Client: A proline flanked by two tyrosines sits at the end of a helix in my target, an antibiotic biosynthesis monooxygenase from the Terrabacteria group. What does a nanobody need to fit around it?

The target sequence is: MVIEIAVITIVPGQEKDFEVAFEKARAYLAASPGCLSYQLTRCIEHPTRYVLRNEWATLADHTEVFRGSDAYQAYRDLVYPYYGAPPDVLHYHDVG

The starting nanobody is: EVQLVESGGGLVQAGGSLRLSCVASGIDVSKVVLAWYRQPPGNERDWVATIFKSIILYADSVKGRFTVSRDNAKNTLYLQMNSLEPEDTATYYCWDFYDRIWGQGTLVTVSS

Predicted starting complex, target first:
Amino acid sequence: MVIEIAVITIVPGQEKDFEVAFEKARAYLAASPGCLSYQLTRCIEHPTRYVLRNEWATLADHTEVFRGSDAYQAYRDLVYPYYGAPPDVLHYHDVG
Amino acid sequence: EVQLVESGGGLVQAGGSLRLSCVASGIDVSKVVLAWYRQPPGNERDWVATIFKSIILYADSVKGRFTVSRDNAKNTLYLQMNSLEPEDTATYYCWDFYDRIWGQGTLVTVSS
């Protein structure tokens, strides 16, 4: 199991519309093989900043299977218009 | 190499119109996320509008007055600005989302 952390900055004023778009987009994450959980959070100190925390059974389930799927394209089309820049994405192991 | 070159800025009276152009090379404007930003004198860059495929988003301050379009044959993004107000005075920039590249900017001055 690996943890994906995606740091997302939303163009100002579009935060609520982004959250609505994400409610549609999350179905593609939920249906993806190896996606174990997902959580979208909004930064209190900087309200245009979000973190998407996903858990994947393996790194390849995210970076190859999901990222190579039609579901990823549909996900991207829904949320990317709201982003100021590509998200910063890294993967982590739980160290306890 | 990706390049974005903005043009069409100038001096215009309040209530007037201008059309800005952003000529791209090294990318296909029909396939990528592109945006217009503006930087008022002495201030930060503000988001104006984004286009991606069939989706176009506008900042609330410009809705109904500004229109984004593109000409795929010329690989060019446009910003049609109508009903201009003095607060629209800024340097306008084209933004390439994937490459994180700005154009050089084009100055729009709206006189009262």

Consultant: None of these binders has been made or assayed, so all structures and outcomes are predictions. Numbering runs sequentially along each chain, without an antibody scheme.

Your proline is P81, and the binder's CDR2 surrounds it with T50, F52 and I55, while L57 rests on target Y82. In CDR3, F97 and Y98 both meet target Y80. Framework W47 lies against target V11. This design begins as the current lead.

Client: What do the binder replacements L57→I and Y98→F do in the first round?

Consultant: The pair ranks worse. Isoleucine moves the branch point of the side chain touching target Y82, and phenylalanine removes the hydroxyl from the ring lying against target R76 and Y80. The variant has no reliable modelled placement, so its new contacts are unknown and neither change can be singled out.

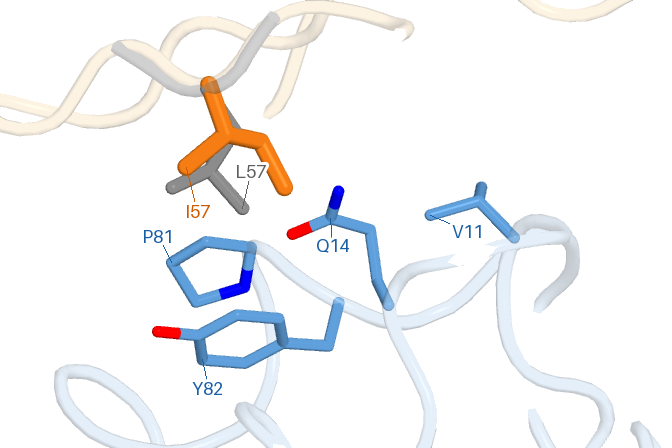
L57→I near target Q14, P81 and Y82, with the old side chain gray, the new one orange and target residues blue. The close-ups each come from a single predicted structure, whose polar contacts are dashed; the text follows the consensus of the predictions, so the two can differ.

Client: How about I55→V with L57→F, both in CDR2?

Consultant: That ranks far worse. Valine offers target P81 less surface than isoleucine, and phenylalanine brings a rigid ring to where leucine meets target Y82. The fit around the helix end may suffer, though no dependable complex emerges to show it.

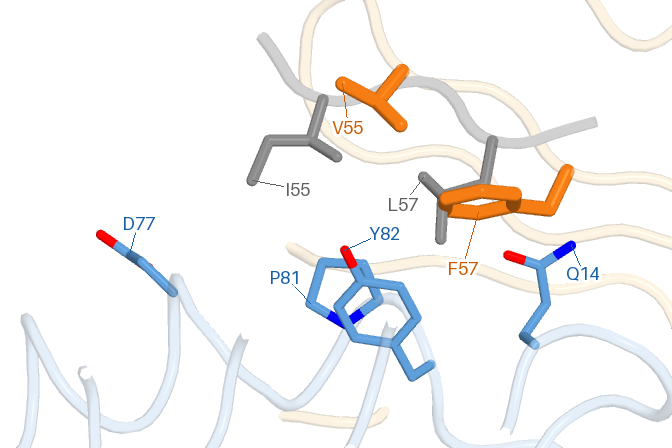
L57→F and I55→V beside target D77, P81 and Y82.

Client: And K53→Y, Y58→A and Y98→R?

Consultant: The calculation strongly disfavors them. K53 and Y58, in CDR2, have no steady target contact to lose. Arginine at 98 would trade ring packing for a positive charge near target R76. Repulsion is plausible but only an inference, since the variant's position is unresolved.

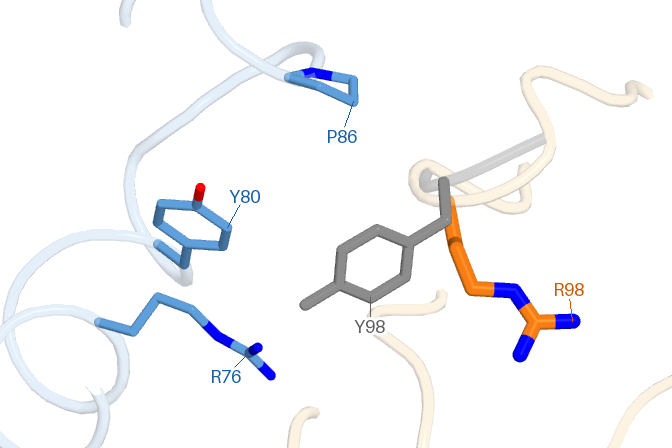
Y98→R overlaid on the earlier pose, with target R76, Y80 and P86.

Client: What happens with F52→V and F97→Y?

Consultant: This round ranks much worse. Binder F52 covers target D77 and P81, which valine may be too short to do. Binder F97 nestles among target Y80, Y83 and A85, where an added hydroxyl would need room and a partner. Neither new residue can be placed with confidence.

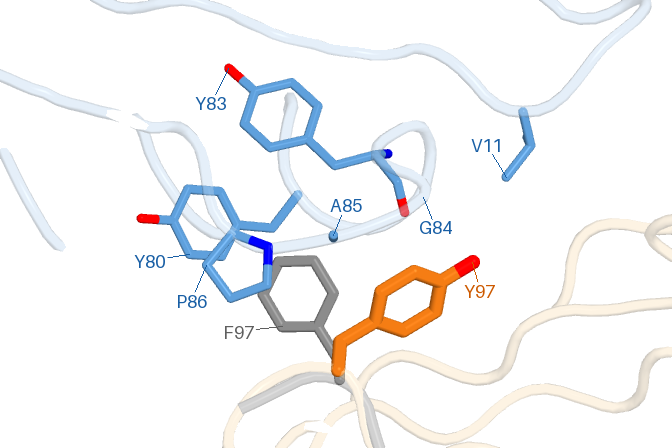
F97→Y on the earlier pose, among target Y80, Y83, G84 and A85.

Client: Suppose the replacements are L57→S, W95→F and Y98→N.

Consultant: They are heavily disfavored. Small polar residues would give up much of the surface that meets target Y82, R76 and Y80. W95, in CDR3, makes no steady contact in the current lead, and without a settled arrangement for the variant, its part is unclear.

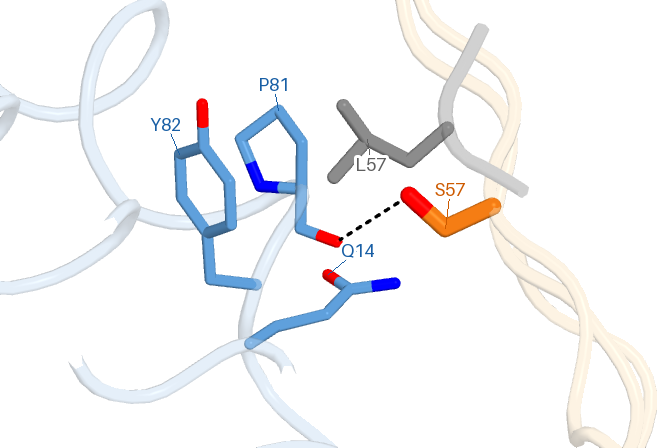
L57→S with target Q14, P81 and Y82.

Client: What of K53→N, Y98→D and R100→E?

Consultant: Together they rank worse. Of these binder residues only Y98 steadily touches the target, and aspartate would remove its ring from target R76 and Y80. The loops also become considerably more negative. With the docking uncertain, packing and charge effects cannot be separated.

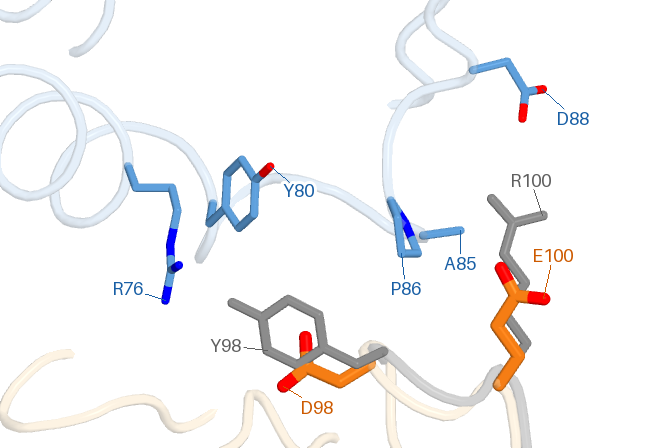
Y98→D and R100→E on the earlier pose, near target R76, Y80, P86 and D88.

Client: How do F52→Y and F97→Y fare?

Consultant: The calculation disfavors them. Each ring gains only a hydroxyl, one near target D77 and P81, the other near target Y80, Y83 and A85. Burying a hydroxyl without a hydrogen bond is costly, which might apply here, but the new geometry is undetermined.

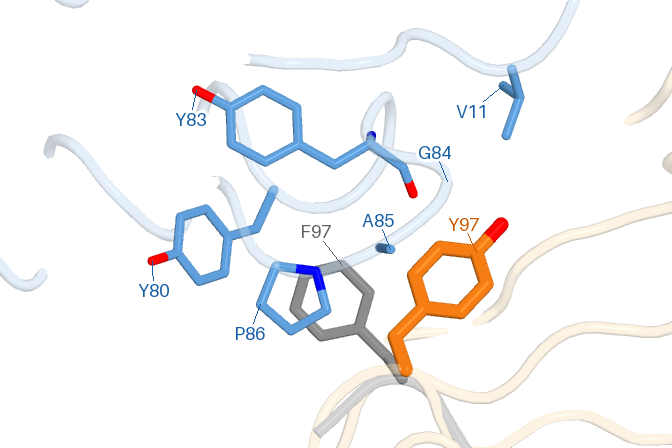
F97→Y superimposed on the earlier pose, with target Y80, Y83 and A85.

Client: And F52→W, L57→K and F97→M?

Consultant: That combination ranks worse. It would put a larger ring by target P81, a charge by target Y82 and a flexible chain in place of the ring by target Y83. Any of these could disturb the packing, and no trustworthy structure says which.

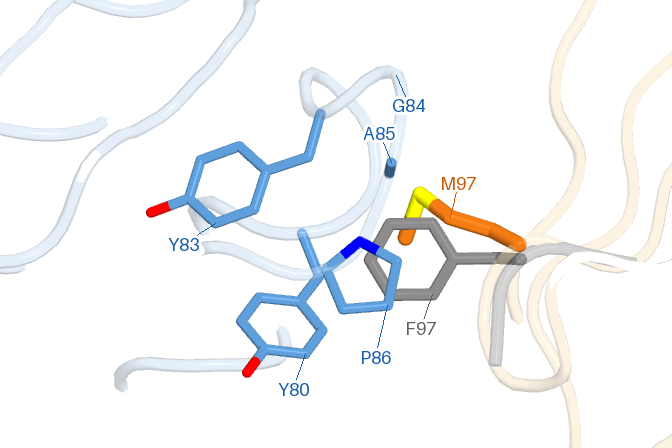
F97→M on the earlier pose, beside target Y80, Y83 and A85.

Client: What comes of L57→E, F97→I and R100→W?

Consultant: A far worse ranking. Glutamate replaces a nonpolar contact on target Y82 with a charge, isoleucine lacks the flat face that meets target Y80 and Y83, and tryptophan adds bulk at a CDR3 position with no steady contact. Where the new side chains sit is unknown.

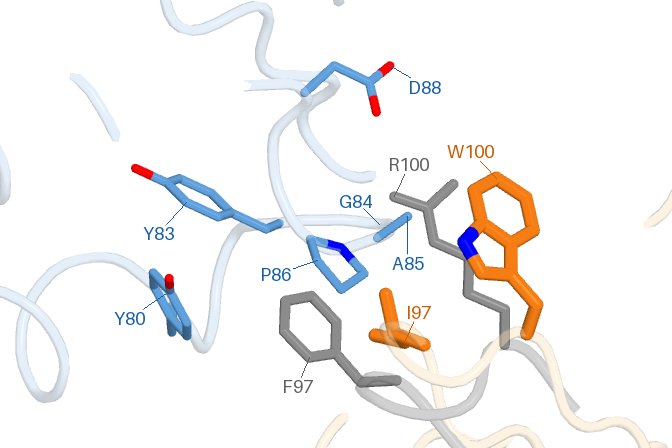
F97→I and R100→W on the earlier pose, with target Y83, A85, P86 and D88.

Client: What about F52→P, L57→F and F97→Y?

Consultant: These are strongly disfavored. Proline removes the ring over target D77 and P81 and could distort the CDR2 backbone. The other replacements, by target Y82 and Y83, also occur in earlier disfavored variants, so proline need not be the cause. The complex is too uncertain to tell.

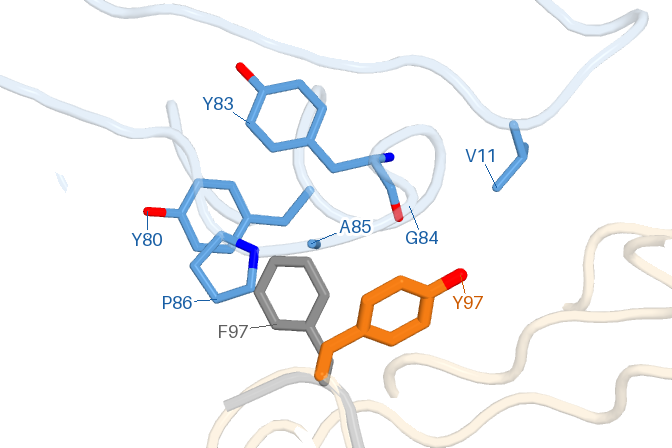
F97→Y laid onto the earlier pose, near target Y80, Y83, G84 and A85.

Client: How do T50→N and I55→L compare?

Consultant: They rank far better, and both carry forward into the current lead. T50 simply rests against target P81, whereas N50 hydrogen-bonds to the backbone of target P81 and Y83. L55 touches that proline as I55 does. Elsewhere, binder W47 gains packing against target P12, and binder F52 against target Y80.

Helix ends often leave backbone groups exposed, and an asparagine amide can both donate and accept hydrogen bonds. That makes N50 the likelier contributor, although this round does not isolate it.

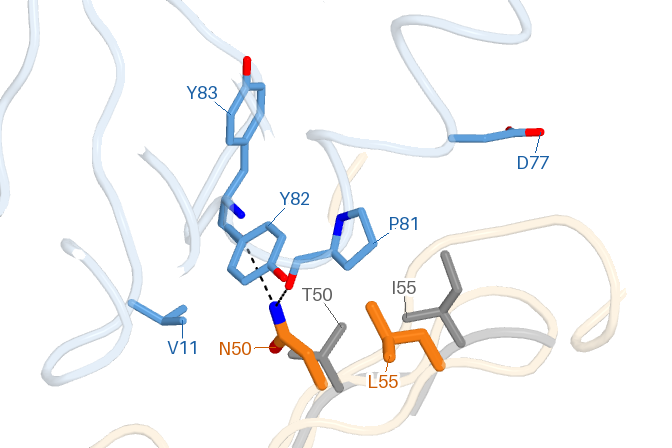
T50→N and I55→L with target D77, P81, Y82 and Y83.

Client: From there, what do N50→Y and K53→R do?

Consultant: They rank far worse. Tyrosine is probably too long to reproduce the amide's bonds to target P81 and Y83. In the current lead, binder K53 forms a salt bridge with target D77, close to the like charge of target R76. Arginine keeps the charge but changes the shape, and no reliable placement shows whether the bridge survives.

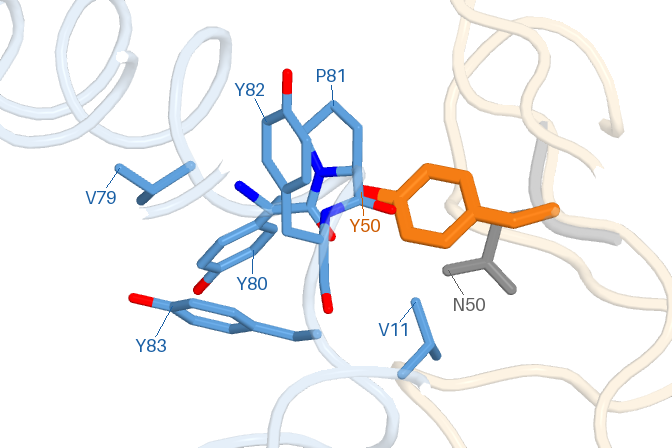
N50→Y on the earlier pose, among target V11, P81, Y82 and Y83.

Client: And L55→I, F97→N and Y98→F?

Consultant: The calculation favors this set, which becomes the current lead. Binder F97 spreads over target Y80 and the loop from Y83 to P86. N97 instead hydrogen-bonds to the backbone of target Y83 and G84 while still touching A85. Binder Y98 by now only grazes target P86, whereas F98 lies against target Y80. The restored I55 stays on target P81, and binder F52 loses its contact with target D77.

Pairing with more exposed backbone may outweigh the lost packing, but the credit belongs to the replacements jointly.

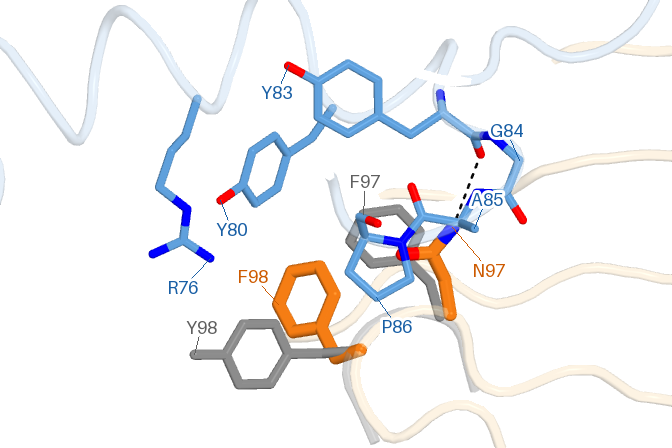
F97→N and Y98→F beside target Y80, Y83, G84, A85 and P86.

Client: What is the effect of N50→L, L57→I and N97→F?

Consultant: The variant ranks much worse and has no well-defined pose. Leucine and phenylalanine side chains cannot make the asparagines' hydrogen bonds to target P81, Y83 and G84, which is a likely reason. Isoleucine also reshapes a side chain that now touches target Q14, P81 and Y82.

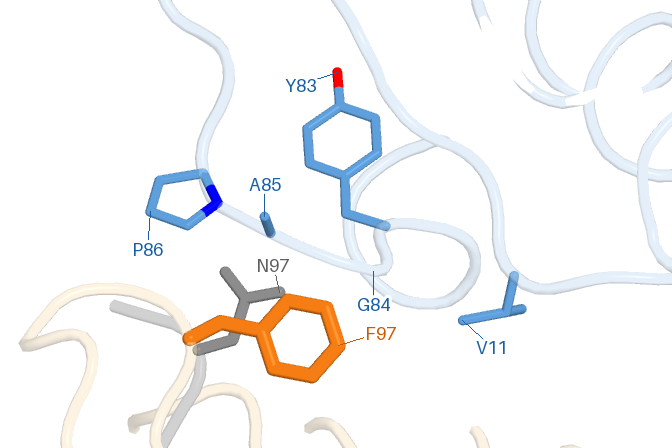
N97→F overlaid on the earlier pose, with target Y83, G84 and A85.

Client: How about N50→Y with R100→T?

Consultant: That pair is strongly disfavored. Besides removing the amide at 50, it takes away an arginine that now lies along target P86, hydrogen-bonds to its backbone and forms a salt bridge with target D88. Threonine has neither that reach nor that charge. Both losses could matter, though the new contacts are unresolved.

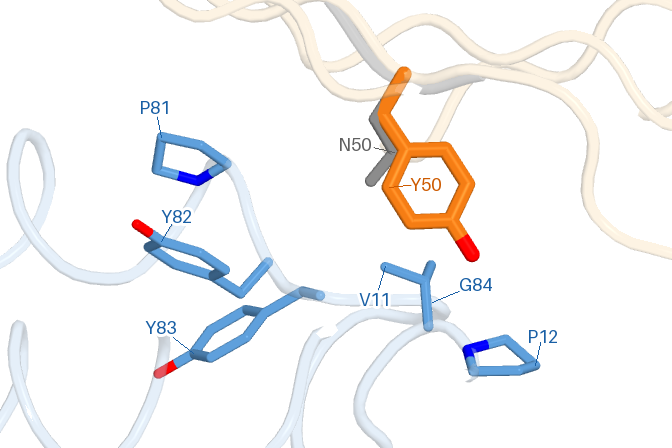
N50→Y on the earlier pose, near target V11, P81, Y83 and G84.

Client: And F52→Y with L57→H?

Consultant: Those rank far worse. Binder F52 sits against target Y80 and P81, and binder L57 against target Q14, P81 and Y82. Both replacements add polarity to largely nonpolar packing, which may explain the result, but there is no dependable pose to confirm it.

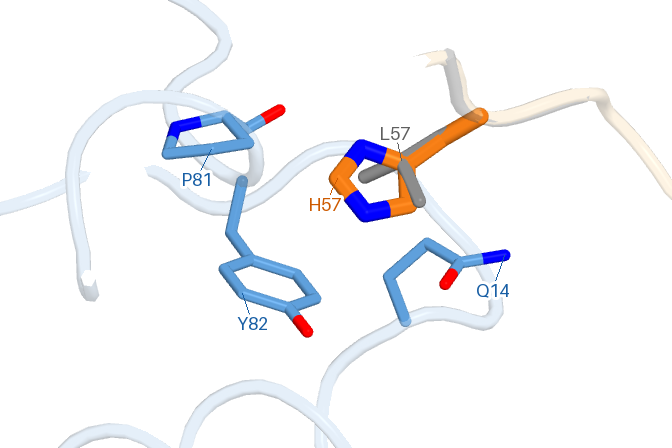
L57→H on the earlier pose, beside target Q14, P81 and Y82.

Client: Which design is best overall?

Consultant: The one carrying T50→N, F97→N and Y98→F, with position 55 back at isoleucine. It ranks far better than the start, and its interface is confidently predicted.

Its sequence is: EVQLVESGGGLVQAGGSLRLSCVASGIDVSKVVLAWYRQPPGNERDWVANIFKSIILYADSVKGRFTVSRDNAKNTLYLQMNSLEPEDTATYYCWDNFDRIWGQGTLVTVSS

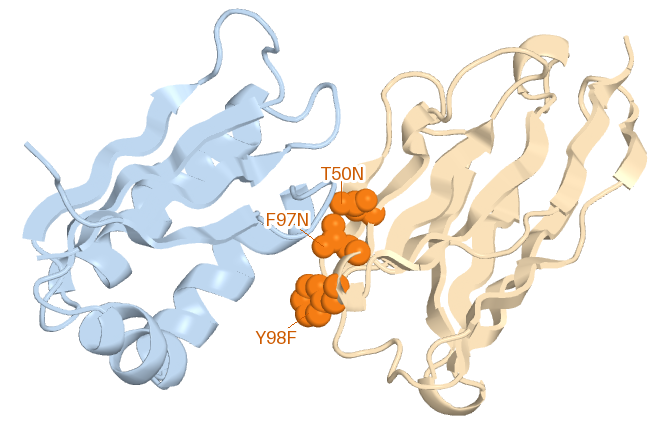
The whole final complex, with the target pale blue, the binder pale orange and side chains that differ from the start as orange spheres.

Client: So what does this target want from a binder?

Consultant: The predictions favor hydrogen bonds to the backbone where the target's helix gives way to a loop. Compact amides at binder positions 50 and 97 reach target P81, Y83 and G84, and binder W95 also bonds to that glycine.

Around them, the favored design has nonpolar packing: binder F52, I55 and L57 on target P81, binder V33, F52 and F98 on target Y80, and binder W47 on target V11, P12 and Q14. Long positive side chains sit at the edges, with binder K53 pairing with target D77 and binder R100 with target D88.

The calculation disfavors variants that exchange the asparagines for bulky or nonpolar residues, and every variant here that replaces binder F52, K53, L57 or R100. Those replacements always come with others, so they are cautions about each position, with individual effects still uncertain.